# Nanobody design review: Cas2

The target is CRISPR-associated endoribonuclease Cas2 from Methylothermaceae.

Target sequence: MSLHQKRPHLVCYDIADPGRLGRVHRYLKKTGLALQYSVFLLHVNARQLEKIHAALERVIDPVEDDIRIYPLPLQPQWESFGQPMWPETFVPQTLPLPPESGMVE

Starting nanobody, numbered sequentially: QVQLVETGGGLVQAGGSLRLSCAASGNTSNIFIMGWYRQAPGKQRELVAAIFRLGRIVYADSVQGRFTISRDNAKNAVYLQMNSLTPEDTAVYFCNAEVLGPSPFDDSYEYWGQGTQVTVSS

The two are predicted to dock like this:
Amino acid sequence: MSLHQKRPHLVCYDIADPGRLGRVHRYLKKTGLALQYSVFLLHVNARQLEKIHAALERVIDPVEDDIRIYPLPLQPQWESFGQPMWPETFVPQTLPLPPESGMVE
Amino acid sequence: QVQLVETGGGLVQAGGSLRLSCAASGNTSNIFIMGWYRQAPGKQRELVAAIFRLGRIVYADSVQGRFTISRDNAKNAVYLQMNSLTPEDTAVYFCNAEVLGPSPFDDSYEYWGQGTQVTVSS
Repeated sequence: MSLHQKRPHLVCYDIADPGRLGRVHRYLKKTGLALQYSVFLLHVNARQLEKIHAALERVIDPVEDDIRIYPLPLQPQWESFGQPMWPETFVPQTLPLPPESGMVE
Repeated sequence: QVQLVETGGGLVQAGGSLRLSCAASGNTSNIFIMGWYRQAPGKQRELVAAIFRLGRIVYADSVQGRFTISRDNAKNAVYLQMNSLTPEDTAVYFCNAEVLGPSPFDDSYEYWGQGTQVTVSS
């Protein structure tokens, strides 16, 4: 929305070269929460996102690699099963469900 | 090393229009955001409009629908068309550019112009 308002974004990637993969993974690990090895949740504003986008473009091979960035609503809803993997303070308020509720959407 | 030069400020009556220009020179190939900020006396500098490398545009709520930012990549220039001006738009307007660092993941650098005065009289 605004230049300074942070919103959640999902970054997903498939990178062919192990060297480039390691560089991208290490960079995103400093910037956001790893949901899976190649899937990150970032809570960033528009300025930060543009910088991240430009940095990734300078590293990846546009022929061999794929990165996708999905903006999420301010309060995305998630379903999660199993053990929680990430800090409560980073996860959007609507995720995850308590273990004993068993709600499936 | 990016230098920014603003032009187009001046005095205008309420309801009028002005067009600001900002020319960038130097190492402009790594600019990823350009935009306009303004500062009225006694107030904090505030964003007016920004244009991103891939073409996304952001406006402050107070100028949405009245101001238009545009870019000429061949000239490394951005423009701010300001319509329906009111005395509350009176401020020094500053061009701003953000430039990527030498390595992909380095911090970015920020550059500012000297500012151009816009005065809107009733």

All structures and binding effects here are predictions from computer-modelled interfaces, not measurements.

## CDR contacts along the target's helices

Round 1 tries F32->V + F105->N. In the binder's CDR1, F32 rests against target E50 and K51, while F105 in CDR3 covers target R23, Y27, A55 and V59. The pair is predicted to weaken binding, so the starting design remains the reference. The variant cannot be placed reliably, perhaps because both mutations give up broad aromatic surfaces.

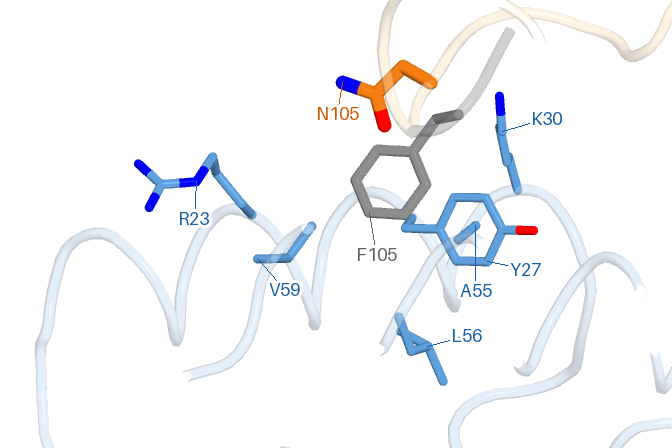
F105->N near target R23, Y27, A55 and V59, with the old side chain gray, the new one orange and target residues blue. The close-ups each come from a single predicted structure, whose polar contacts are dashed; only those that persist from model to model count as bonds in the text.

Round 2 combines F52->N + P104->E + D107->N. F52 in CDR2 contacts target L3, A46 and E50; P104 meets target A55, R58 and V59; and D107 forms a salt bridge with target K51. The variant underperforms in silico and is dropped. Its placement is uncertain, but making two nonpolar side chains polar and removing a charge pair could each cost something.

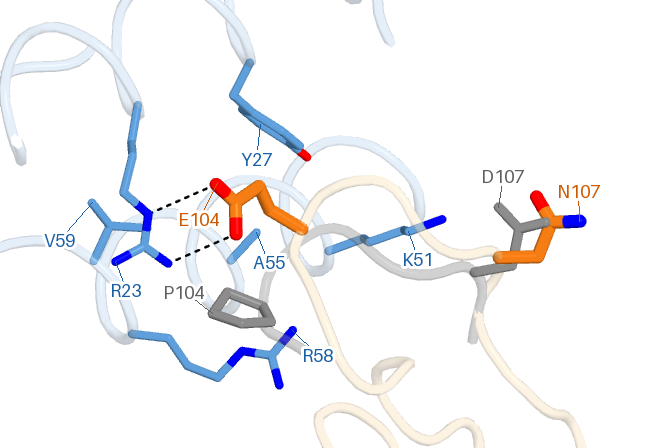
P104->E and D107->N with target K51, A55, R58 and V59.

Round 3 makes L100->F + G101->N + S108->M, all in CDR3. L100 lies against target A54 and R58, G101 makes a backbone hydrogen bond to that arginine, and S108 touches target K51. The result is a poorer predicted binder and is set aside. No dependable pose emerges; three larger residues may crowd the loop.

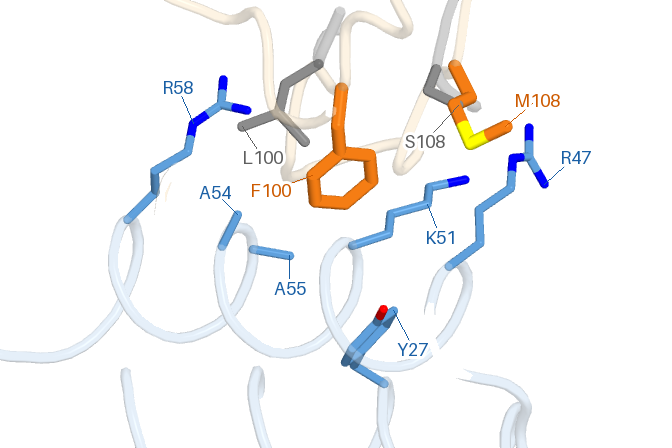
L100->F and S108->M, laid onto the reference pose, near target K51, A54 and R58.

## CDR1 and the tip of CDR3

Round 4 tests N30->D + F32->W. N30 has no consistent target contact, and F32 sits against target E50 and K51. The pair is predicted to improve binding and becomes the reference. D30 forms a salt bridge with target R58, and the larger ring of W32 extends to target R47. Either gain could explain the result. Nearby contacts also shift, with binder R56 reaching target A46 and binder I33 losing its hold on target R47.

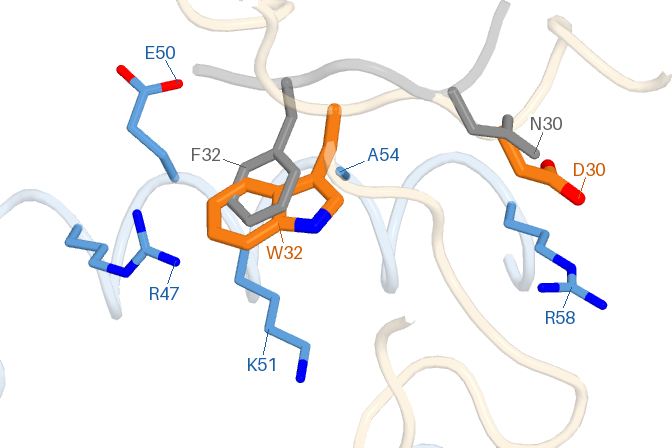
F32->W and N30->D with target R47, E50, K51 and R58.

In round 5, the mutations are D30->N + F105->L. D30 pairs with target R58, and F105 now lies against target Y27, A55, L56 and V59. Predicted binding weakens, and the reference stands. Without a reliable pose, the lost charge and the lost ring are both plausible causes.

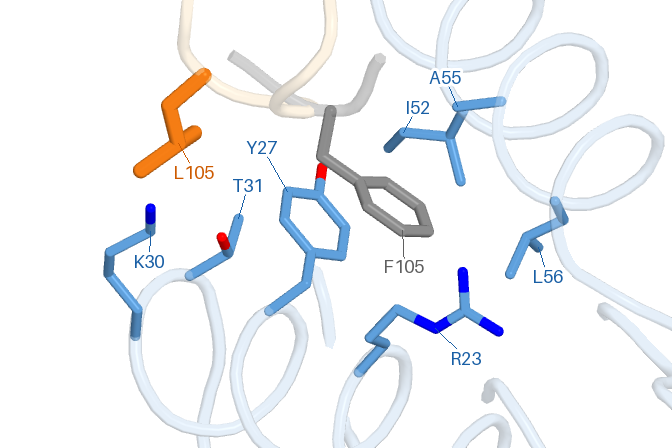
F105->L, laid onto the reference pose, near target Y27, A55 and L56.

Round 6 applies W32->F + F105->K. W32 spans target R47, E50 and K51, and F105 occupies the same largely nonpolar patch. This variant underperforms badly in silico and is discarded. The model finds no convincing arrangement. Besides shrinking the CDR1 ring, the pair brings a positive charge near target R23 and K30, which probably repel it.

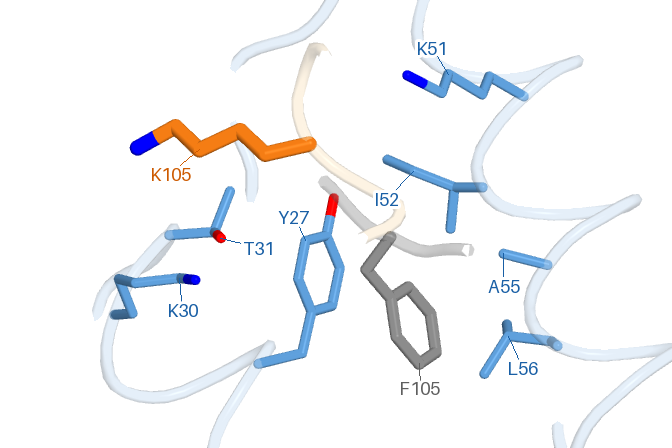
F105->K, laid onto the reference pose, near target Y27, K30, A55 and L56.

Round 7 introduces L54->Y + P104->I. L54 in CDR2 contacts target E50 and H53, and P104 contacts target A55 and R58. The variant outperforms the reference in silico and replaces it. Y54 lies along target H53, A54 and E57 and hydrogen-bonds to the glutamate. I104 settles against target R23, Y27, A55 and V59, while binder F105 moves from target A55 and L56 toward R26 and K30. The polar bond and the wider hydrophobic coverage may both contribute.

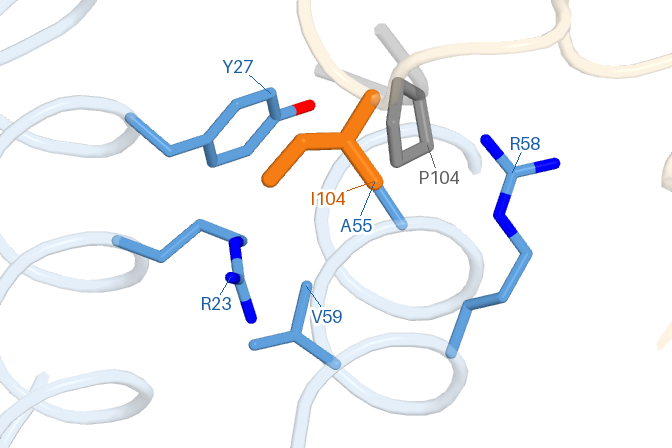
P104->I with target R23, Y27, A55 and V59.

Round 8 pairs D30->E + F105->W. D30 both leans on target R58 and pairs with its charge, and F105 nestles among target R23, R26, Y27 and K30. The mutations are predicted to impair binding sharply and are not kept. E30 retains the salt bridge but not the close packing, and W105 loses target R23. Both sites may be sensitive to extra size even when the chemistry is conserved.

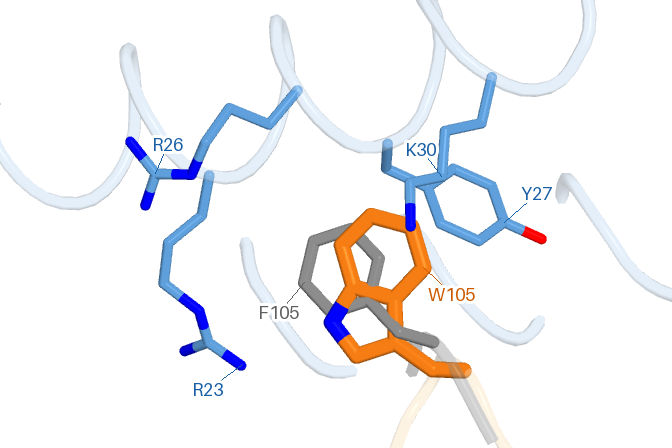
F105->W with target R23, R26, Y27 and K30.

## CDR2 and the target's N-terminal side

Round 9 brings F52->S + S103->A. F52 now bridges target L3, R47 and E50, whereas S103 in CDR3 only grazes target R58. This is a much poorer predicted binder, and the reference is unchanged. Its pose is unresolved, but the missing ring is the likelier cause, since S103 offers little contact to lose.

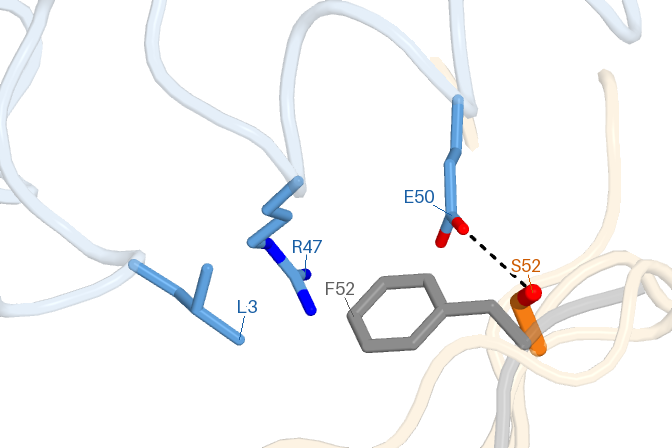
F52->S with target L3, R47 and E50.

Round 10 makes I33->F + V58->Y. I33 in CDR1 just brushes target R47, and V58 in CDR2 touches target L3. The pair is predicted to strengthen binding and is carried forward. F33 now rests against target R47, and Y58 keeps the leucine contact. The rings probably cover these side chains more fully, outweighing some lost packing at binder D30 and L100.

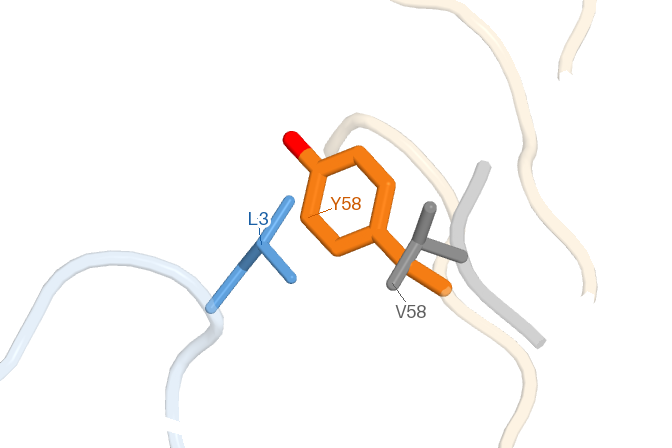
V58->Y beside target L3.

Round 11 tries R56->S + S103->T. R56 in CDR2 contacts target A46 and forms a salt bridge with target E50, while S103 skims target R58. The variant underperforms in silico and is dropped. S56 hydrogen-bonds to the glutamate, but a neutral hydroxyl may be a poor substitute for a charge pair. T103 remains marginal, and binder P102 loses its backbone hydrogen bond to target R58.

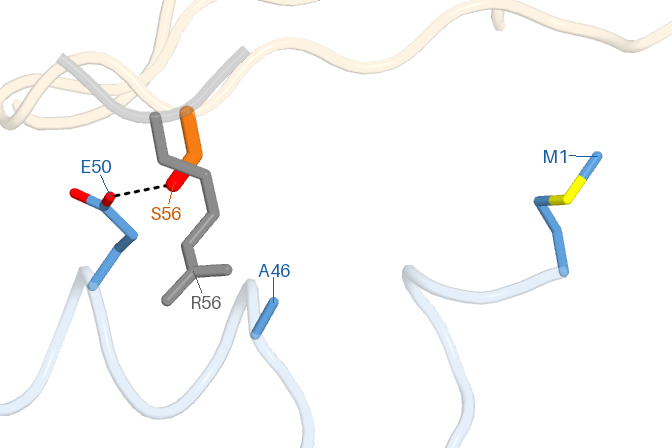
R56->S with target M1, A46 and E50.

## Contacts shared between CDR2 and CDR3

Round 12 tests F52->Y + I104->F. F52 meets target L3, R47 and E50, and I104 meets target Y27, A55 and V59. Predicted binding is far weaker, so neither mutation is kept. Y52 preserves the old contacts and F104 adds target R23 and L56, yet binder P102 loses its bond to target R58. The bulkier ring may displace the loop, or the added hydroxyl may be awkward to bury.

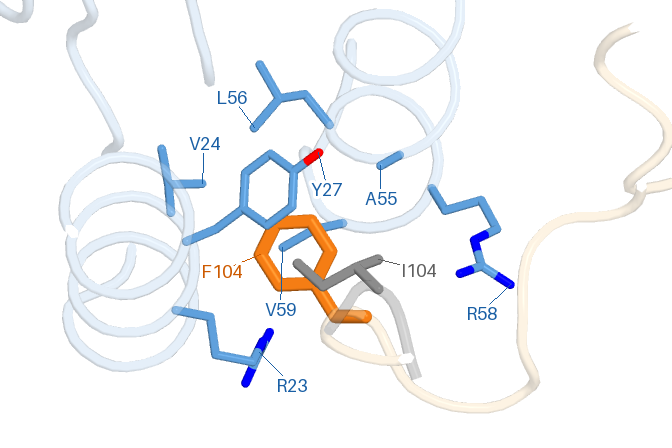
I104->F among target R23, Y27, A55, L56 and V59.

Round 13 combines R53->M + P102->S. In this reference, R53 in CDR2 lightly touches target E50 and A54, and P102 hydrogen-bonds through its backbone to target R58. The pair is predicted to impair binding and is set aside. M53 rests on target A54 and S102 keeps the bond, so the contacts do not explain the decline. Losing a positive charge near target E57, or proline's rigidity, might matter.

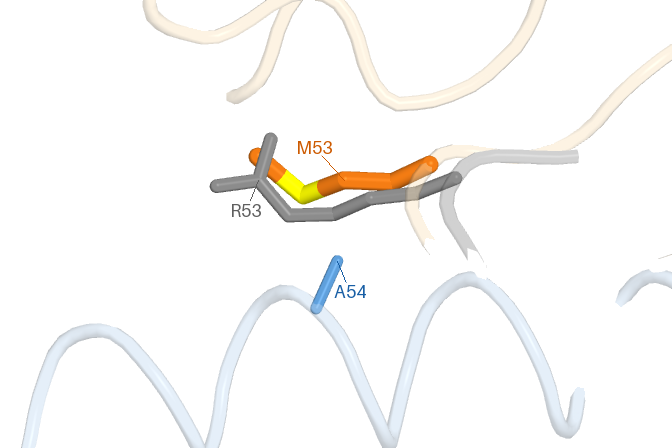
R53->M beside target A54.

Round 14 applies R56->Q + S103->Y, replacing the arginine that pairs with target E50 and the serine at the edge of target R58. The variant falls far behind in silico, and the reference holds. Q56 hardly reaches the glutamate, Y103 gains no real contact, and the bond from binder P102 to target R58 disappears. As in round 11, the missing salt bridge is a likely contributor.

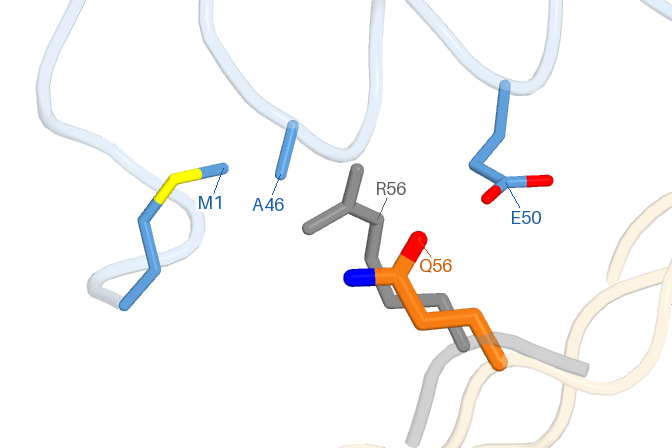
R56->Q with target M1, A46 and E50.

## CDR3 and the surface around target R58

Round 15 swaps isomers with L100->I + I104->L. L100 covers target A54, A55 and R58, and I104 covers target Y27, A55 and V59. The result is a poorer predicted binder and is not adopted. Every one of those contacts survives, and I100 adds a backbone hydrogen bond to target R58. That leaves the loss unexplained, though side-chain branching may affect the fit.

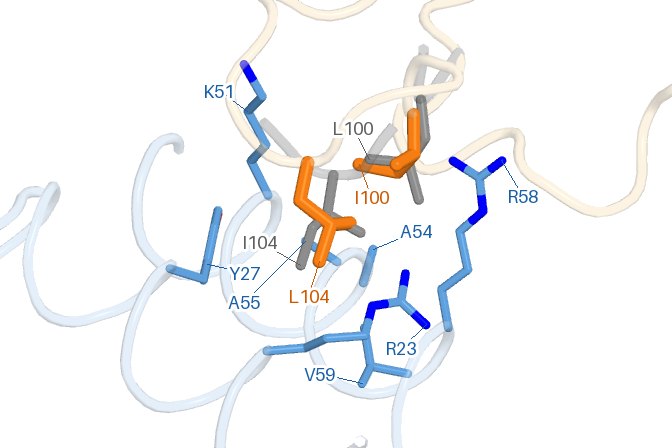
I104->L and L100->I with target Y27, A54, A55, R58 and V59.

Round 16 makes V99->A + S103->T + Y109->I in CDR3. V99 and Y109 have no lasting target contact, and S103 is at the fringe of target R58. The trio is predicted to improve binding and becomes the reference. The new residues engage the target no further, but binder F105 gains a backbone hydrogen bond to target K30, and binder D30 again leans on target R58. The effect is probably indirect, through loop shape. T103 also appears in round 11, so it cannot be credited alone.

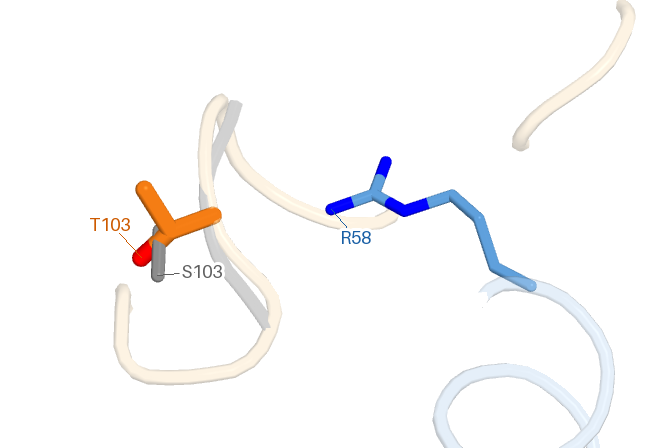
S103->T beside target R58.

Round 17 tries R56->Y + L100->Y + G101->W. R56 engages target A46 and E50, L100 covers target A54, A55 and R58, and G101 bonds through its backbone to that arginine. The mutations are predicted to weaken binding severely and are discarded. No trustworthy pose results. The salt bridge is removed, and the large rings may not fit where CDR3 runs close to the helix.

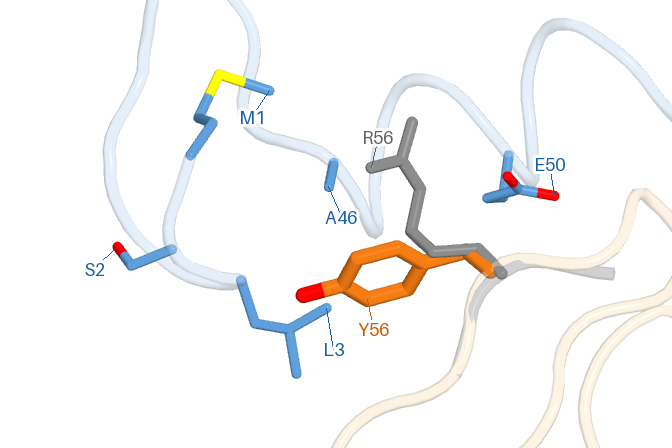
R56->Y, laid onto the reference pose, near target L3, A46 and E50.

## The complete interface

The best design comes from round 16 and carries N30->D + F32->W + I33->F + L54->Y + V58->Y + V99->A + S103->T + P104->I + Y109->I. It is a far better predicted binder than the start, and its interface is modelled with confidence.

Final sequence: QVQLVETGGGLVQAGGSLRLSCAASGNTSDIWFMGWYRQAPGKQRELVAAIFRYGRIYYADSVQGRFTISRDNAKNAVYLQMNSLTPEDTAVYFCNAEALGPTIFDDSIEYWGQGTQVTVSS

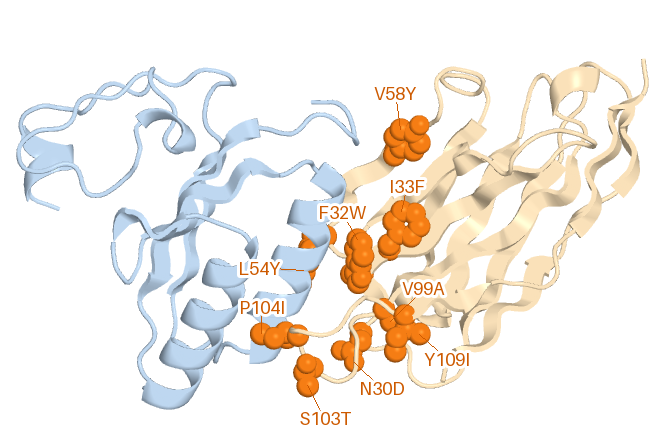
The final complex, with the target pale blue, the binder pale orange and side chains that differ from the start as orange spheres.

The predictions favor a binder that combines fitted hydrophobic contacts with complementary charges. In CDR3, binder L100 covers target A54 and A55, I104 fits against target Y27, A55 and V59, and F105 lies among target R23, R26, Y27 and K30. Aromatic binder residues W32, F33, F52 and Y58 cover the region spanning target L3, R47, E50 and K51, while binder Y54 offers a ring and a hydrogen bond to target E57.

Target R58 is a hub, pairing with binder D30 and bonding to the backbone of binder G101 and P102. Binder R56, R53 and E98 supply opposite charges for target E50, E57 and R47, respectively.

The predictions disfavor variants that neutralize binder D30 or R56, replace F52 or F105, or add bulk at binder positions 100 and 101. Even conservative substitutions can score poorly while keeping their contacts. Because every round changes several residues together, these preferences are inferences about combinations rather than isolated effects.